Mutations in a minibinder against the RNA polymerase subunit Rpo4

The target was Rpo4, a subunit of DNA-directed RNA polymerase from Thermoprotei. The site comprised its N-terminal strand and neighboring helices, and the binder had 72 residues. All structures and binding outcomes here came from computation, not experiment.

Target sequence: MKILSVKEIPLPIVKKMLLEAEARGSKLQDLQRRVLEHASIFSKCDDEAANELFDKLGEIGLREITRVQIINICPKRKDELLTLMNFESKGYGEEELETVLRLVREYCKC

Starting binder: GERYLIFQFNGEDDPSSLFRAVAYDPEDVENPEEDTREIIEEILEEYREEGFSEEQLEKMKKGASDFSITIN

Here is the predicted structure of the unmutated complex.
């Protein structure tokens, strides 16, 4: 199998892809339906906002995996955010963490 | 249209579930089950390099599932 690309994708994008497939007339298999239900329940913002937040978090220097987890969980407090920062090799200061929380509130409204 | 395999790790009841979208050439698929297993192992190795523990990777491997989507 020739692989053209591999991308980590957040729940709002998973939801969008499945809704688009359904809108085009695809019948979702059992697993796809369960994933759509999961992504619909846990998605905290729309796909456009998720993409913008992903880029903004990248400008701060966060790894892609960390950005995706932040988008999926939508942390409201620093202690929640800190549980998602385990994969970062650098320590982030209070101002940087507050910037992340502010961006999350601005883009995802959770 | 373009073909994607969507890989889900950590299962359906976990809001921290991770998803990878793998774009592939549908004309170059001979052994889909073996190819899928190899892709899962490569993704898990990338997660190990990201810092996931062996316990986390084991759970992700056991709970891994995949499905295809076609985008026109």
């Amino acid at each position: 199998m020739k692989i053209l690309s591999v991308k980590e994708i957040p729940l709002p994008i998973v939801k969008k892809m499945l809704l688009e497939a359904e809108a085009r007339g695809s019948k979702l298999q059992d697993l796809q339906r369960r994933v759509l239900e999961h992504a619909s329940i846990f998605s905290k913002c729309d796909d456009e906002a998720a993409n913008e937040l992903f880029d903004k978090l990248g400008e701060i220097g966060l790894r892609e995996i960390t950005r995706v987890q932040i988008i999926n969980i939508c942390p409201k407090r620093k202690d929640e955010l800190l549980t998602l920062m385990n994969f970062e090799s650098k320590g982030y200061g209070e101002e940087e963490l507050e910037t992340v929380l502010r961006l999350v509130r601005e883009y995802c409204k959770c | 249209g373009e073909r994607y395999l969507i890989f889900q790790f950590n299962g359906e009841d976990d809001p921290s579930s991770l998803f990878r979208a793998v774009a592939y050439d549908p004309e170059d698929v001979e052994n889909p089950e073996e190819d899928t297993r190899e892709i899962i192992e490569e993704i898990l190795e990338e997660y190990r390099e990201e810092g996931f523990s062996e316990e986390q990777l084991e759970k992700m491997k056991k709970g891994a599932s995949d499905f295809s989507i076609t985008i026109n």

In the starting model, the binder's second strand paired with the target's N-terminal strand, while its first and third strands lay against target Met17 and nearby helical residues. Each trial mutated the best design so far, termed the current lead, and was compared with it.

Trial 1. If tested, Leu18→Val, Arg20→Gln, Glu50→Asp and Gly51→Ala together should come out far behind the starting design. On the second strand, Gln20 replaced a salt bridge to target Glu8 with a neutral hydrogen bond, while Val18 kept contact with target Ile65. Asp50 still paired with target Arg63, and Ala51 settled against target Phe87. Backbone bonds to target Met1 and Lys2 disappeared. The lost charge pair may have mattered, but no mutation was isolated.

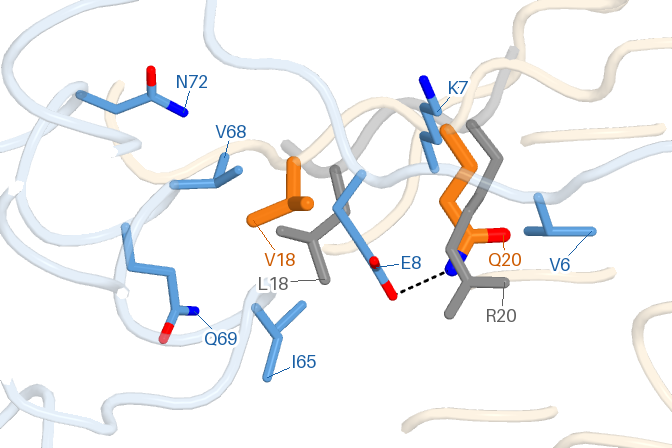
Arg20→Gln and Leu18→Val near target Val6, Glu8, Ile65 and Gln69, with old side chains gray, new ones orange and target residues blue. Each close-up shows one of several predicted models, with close polar atoms joined by dashes; the description keeps to bonds found in a majority of the models.

Trial 2. Leu5→Phe, Tyr47→Trp and Ile69→Thr registered as a large regression in predicted binding. Phe5 kept contact with target Met1, and Trp47 kept a hydrogen bond to target Glu8. On the third strand, Ile69 had rested against target Met17 and Leu18, whereas the smaller, polar Thr only grazed that helix, plausibly a poor fit for a nonpolar surface. Hydrogen bonds to the target's N-terminus were also lost.

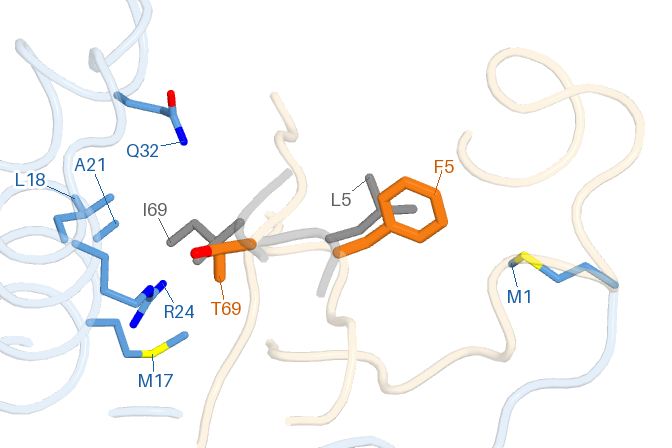
Ile69→Thr and Leu5→Phe with target Met1, Met17, Leu18 and Ala21.

Trial 3. Glu12→Leu was expected to strengthen the complex. This loop residue gave up its salt bridge to target Arg34 but lay against target Arg34, Val35 and His38, keeping its backbone hydrogen bond to His38. Binder Ser17 also gained a hydrogen bond to that histidine. Covering nonpolar surface was apparently worth more than the charge pair. The mutant became the current lead.

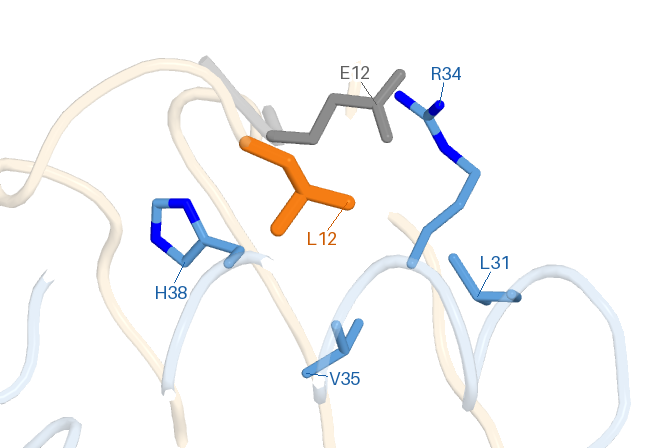
Glu12→Leu beside target Leu31, Arg34, Val35 and His38.

Trial 4. Ile69→Leu left predicted affinity about the same. Ile69 touched target Met17 in the current lead, and Leu reached both Met17 and Leu18. The two isomers seemed to serve this nonpolar surface similarly, and Ile was retained.

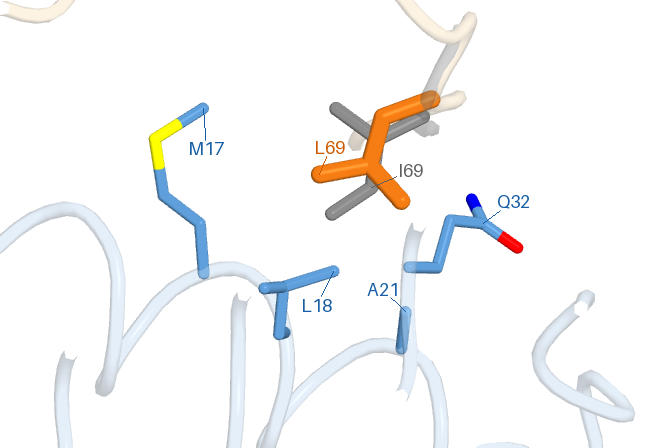
Ile69→Leu beside target Met17, Leu18, Ala21 and Gln32.

Trial 5. Ala23→Glu was favorable for modelled binding. Ala23, on the second strand, had contributed only backbone hydrogen bonds to target Leu4 and Ser5. Glu kept these, laid its side chain against Leu4 and hydrogen-bonded to Ser5, probably reinforcing the strand pairing. Elsewhere, binder Ile71 gained contact with target Glu20 and Ala21. Glu23 was carried forward.

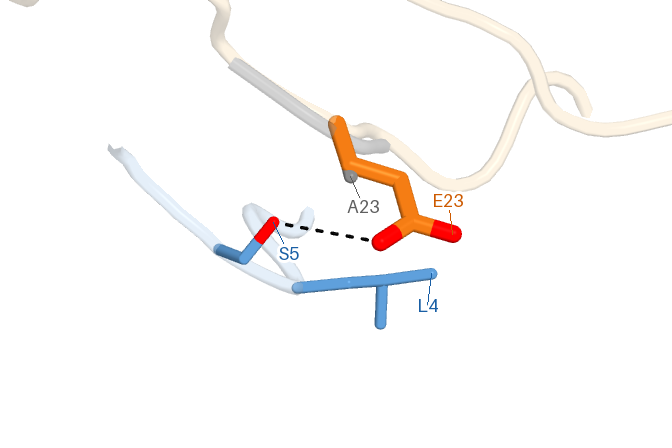
Ala23→Glu beside target Leu4 and Ser5.

Trial 6. Ile71→Val should, on testing, fall far behind the current lead. At the end of the third strand, Ile71 had covered target Met17, Glu20 and Ala21, while Val, one carbon smaller, only brushed Met17 and Arg24. Binder Phe67 and Ile69 also lost contact with target Leu18 and Met17, respectively. In this background, the longer side chain appeared to help seat the strand on the helix.

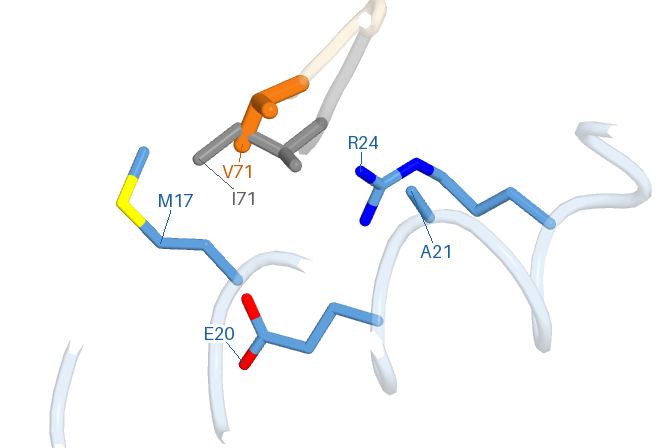
Ile71→Val beside target Met17, Glu20, Ala21 and Arg24.

Trial 7. Tyr4→Phe, Ser17→Val and Ile71→Val amounted to a large predicted regression. Phe4 preserved the first strand's contact with target Met17. Val17, in a loop, exchanged a hydrogen bond to target His38 for nonpolar contact, and binder Asp14 and Phe19 lost hold of that histidine. Val71 again made only glancing contact and, given trial 6, could have sufficed to cause the decline.

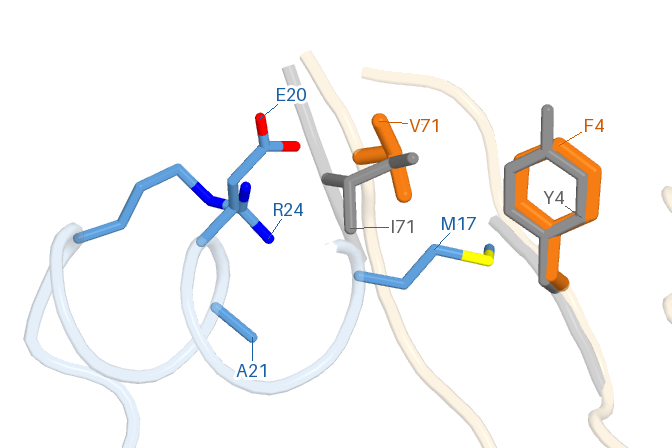
Ile71→Val and Tyr4→Phe with target Met17, Glu20, Ala21 and Arg24.

Trial 8. Tyr47→Arg was expected to weaken the complex greatly. From the binder's helix, Tyr47 had rested against target Glu8 and hydrogen-bonded to it, and Arg formed a salt bridge instead. Binder Leu12, Ser17 and Phe19 all lost contacts with target His38. The local exchange did not explain the result, though those distant losses suggested a shift in how the binder sat.

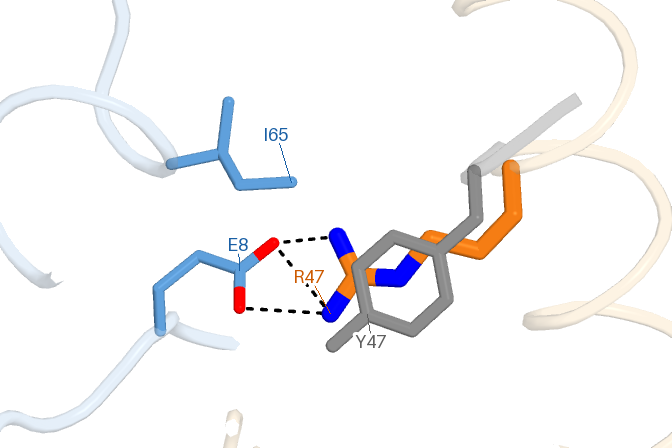
Tyr47→Arg beside target Glu8 and Ile65.

Trial 9. Leu12→Arg, Tyr24→Phe and Asp28→His together lowered predicted affinity. Phe24 stayed against target Met1, and His28 made backbone bonds to target Met1 and Lys2. Arg12, however, gave up leucine's contacts with target Arg34 and Val35 and scarcely reached His38. A positive charge beside Arg34 was a plausible liability, although it was not tried alone.

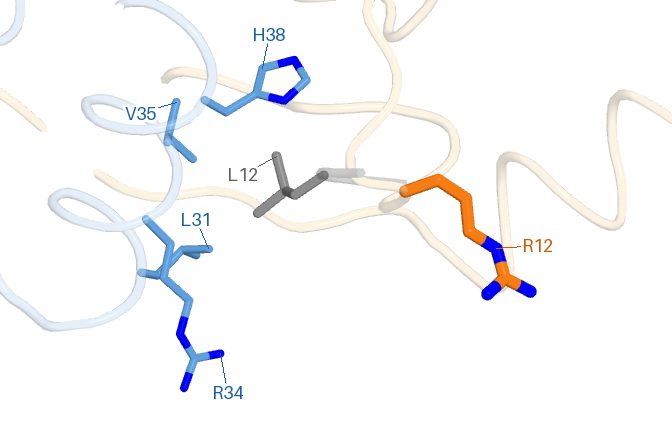
Leu12→Arg beside target Leu31, Arg34, Val35 and His38.

Trial 10. Tyr47→Arg with Ile71→Val was strongly unfavorable for modelled binding. Arg47 again formed a salt bridge with target Glu8, Val71 only skimmed the helix bearing target Met17, and binder Leu12, Asp14 and Ser17 lost contacts with target His38. Neither mutation compensated for the other.

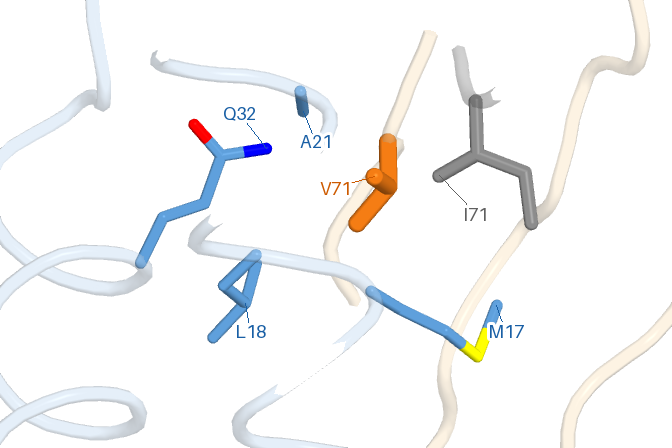
Ile71→Val near target Met17, Leu18, Ala21 and Gln32, with the old binder laid onto the new pose.

Trial 11. If Glu23→Ile and Thr70→Glu were tested together, they should trail the current lead by a wide margin. Ile23 kept the strand pairing and touched target Leu4 and Ser5, but could not make the side-chain hydrogen bond to Ser5. Position 70 went from slight contact to a backbone bond with target Arg24. Hydrogen bonds from binder Asp25 and Asp28 to target Lys2 vanished, so fraying at the end of the paired strands may have contributed.

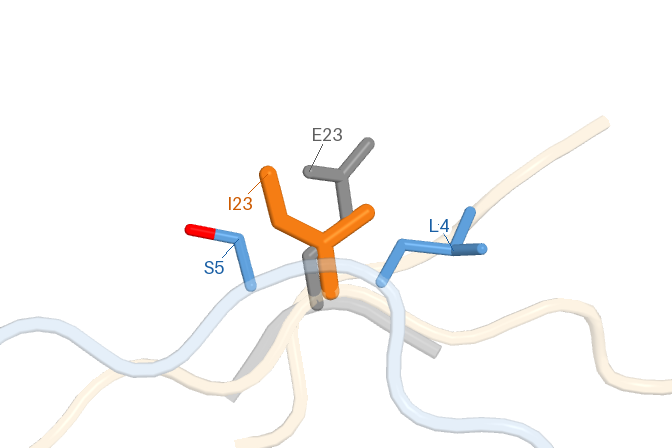
Glu23→Ile beside target Leu4 and Ser5.

Trial 12. Glu2→Lys, Tyr47→Arg, Glu50→Leu and Ile71→Val yielded a predicted improvement. Position 2 had no stable target contact before or after. In the helix, Leu50 replaced a salt bridge to target Arg63 with nonpolar contact, and Arg47 both paired with target Glu8 and reached target Ile65. Val71 held Met17 but released Glu20 and Ala21 on the target. Only Lys2 and Leu50 distinguished this binder from that of trial 10, so one or both accounted for the reversal, perhaps by removing acidic residues near Arg47 or altering overall charge. All four mutations entered the current lead.

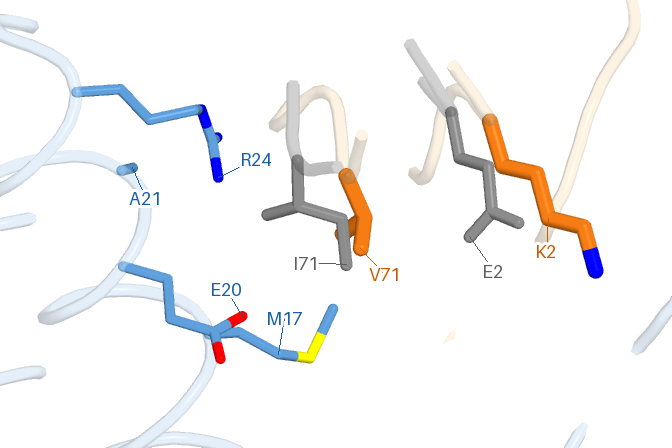
Ile71→Val and Glu2→Lys, shown with target Met17, Glu20, Ala21 and Arg24.

Trial 13. Leu18→Tyr and Glu23→Ser were expected to weaken the complex. Leu18 had nestled against target Ile65 and Gln69, whereas the bulkier Tyr left both and merely grazed target Glu8. Ser23 still hydrogen-bonded to target Ser5 but no longer lay against it or target Leu4. Both second-strand mutations thus surrendered close contact, and either could have been responsible.

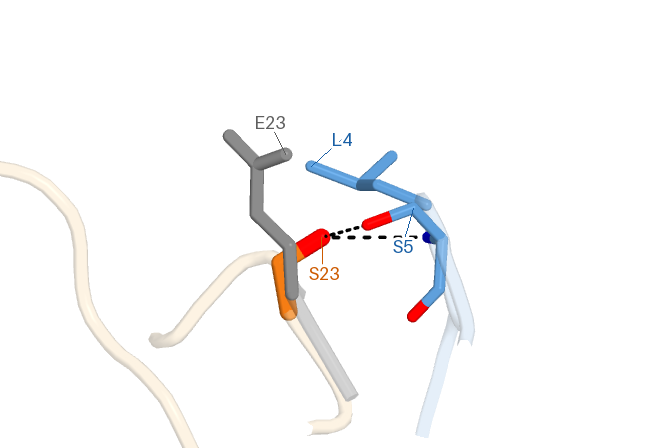
Glu23→Ser beside target Leu4 and Ser5.

Trial 14. Val22→Asn, Asp35→Trp and Ile39→Val sharply lowered predicted affinity. The polar Asn22 kept contact with target Ile3 but lost target Val6. In the helix, Trp35 touched target Met1 and Ile3 but lacked aspartate's hydrogen bond to the Met1 backbone, and Val39 moved from Ile3 to Met1. Binder Leu5 and Tyr24 also lost Met1, suggesting that the nonpolar cluster around the target's N-terminus had been disturbed.

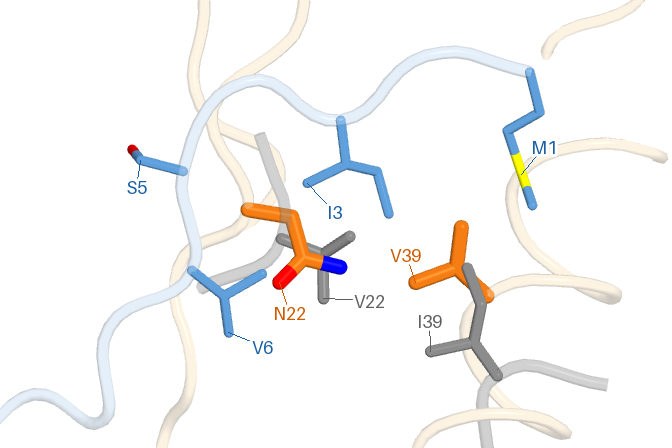
Val22→Asn and Ile39→Val with target Met1, Ile3, Ser5 and Val6.

Trial 15. Ile39→Met with Val71→Ile was favorable for modelled binding. The longer, flexible Met39 reached target Met1 as well as Ile3. Restoring Ile71 recovered contact with target Glu20 and Ala21, and binder Asn72 gained a hydrogen bond to target Arg24. Fuller nonpolar coverage at both sites probably helped, although the contributions could not be separated. Both mutations were kept.

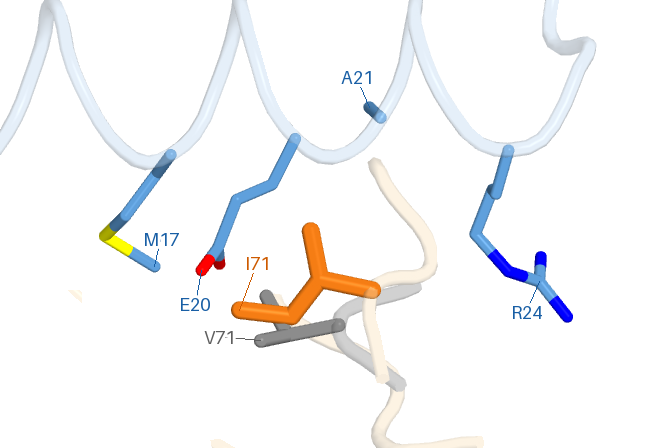
Val71→Ile beside target Met17, Glu20, Ala21 and Arg24.

Trial 16. Ser16→Asn, Ser17→Val and Pro32→Leu should, if tested, come out ahead of the current lead. Asn16 lost serine's faint contact with target Ile73, and Val17 traded a hydrogen bond to target His38 for slight contact. Leu32, in the helix, came just within reach of target Met1. Binder Pro15 and Phe19 also shed contacts, so the interface offered no clear explanation for the gain. All three mutations were carried forward.

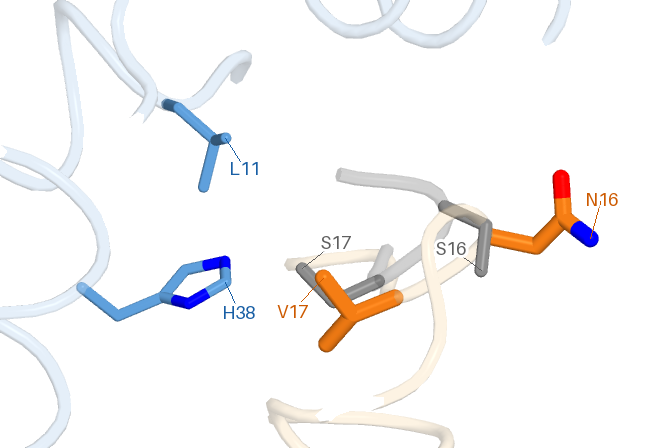
Ser17→Val and Ser16→Asn with target Leu11 and His38.

Trial 17. Arg20→His and Ile71→Met registered as a large regression in predicted binding. His20 reduced the salt bridge with target Glu8 to a hydrogen bond and lost target Val6. The unbranched Met71 kept target Met17 and Glu20 but not Ala21. As in trial 1, a decline accompanied removal of Arg20, though again alongside another change.

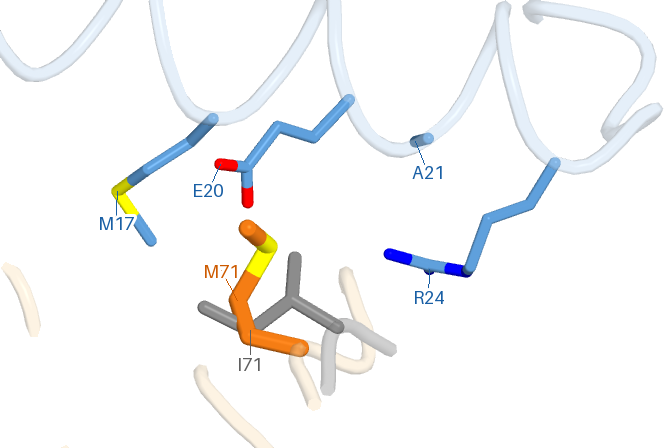
Ile71→Met beside target Met17, Glu20, Ala21 and Arg24.

Trial 18. Glu23→Trp and Asp28→Leu were expected to weaken the complex substantially. Trp23 kept the backbone pairing but lost both the side-chain bond to target Ser5 and the contact with target Leu4. In the following loop, Leu28 still touched target Lys2 but no longer hydrogen-bonded to its backbone. These positions seemed better served by polar side chains able to accept hydrogen bonds.

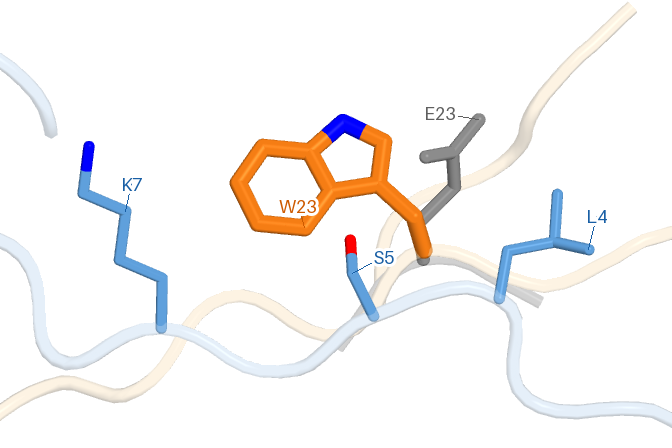
Glu23→Trp beside target Leu4, Ser5 and Lys7.

The best design overall was that of trial 16, predicted to bind far better than the starting design, with a confidently modelled interface. It carried Glu2→Lys, Glu12→Leu, Ser16→Asn, Ser17→Val, Ala23→Glu, Pro32→Leu, Ile39→Met, Tyr47→Arg and Glu50→Leu.

Final binder: GKRYLIFQFNGLDDPNVLFRAVEYDPEDVENLEEDTREMIEEILEERRELGFSEEQLEKMKKGASDFSITIN

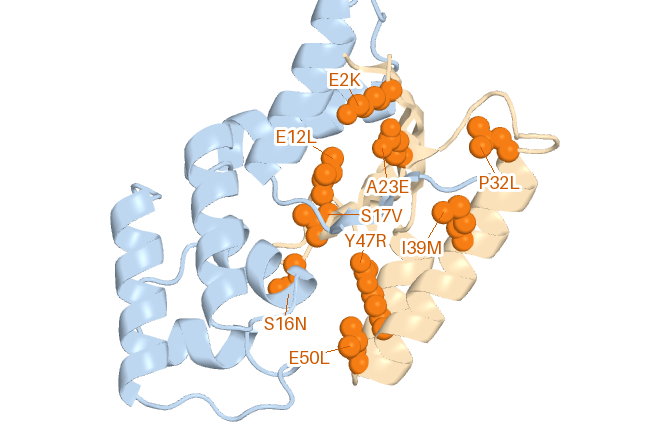
The final complex, with the target pale blue, the binder pale orange and side chains that differ from the start as orange spheres.

For this target, the predictions favored a binder strand paired with the N-terminal strand through the backbones of binder Phe19, Ala21, Glu23 and Asp25, with nonpolar side chains on either side. Single mutations gave the firmest support to leucine at 12 against target Arg34, Val35 and His38, glutamate at 23 against target Leu4 and Ser5, and isoleucine at 71 against target Met17, Glu20 and Ala21. Position 69 accepted isoleucine or leucine. Binder Phe19 and Phe67, never varied, covered much of the helical surface.

Grouped mutations more tentatively favored arginine at 20 facing target Glu8, leucine at 18 against target Ile65, and valine at 22 with methionine at 39 around target Ile3. The predictions argued against shortening Ile71 or introducing Arg47 in isolation, and Arg47 appeared in improved designs only alongside binder Lys2 and Leu50. They also cautioned against polar residues at 22 or 69, a positive charge at 12, and changes that loosened the binder's hold on target Met1 and Lys2.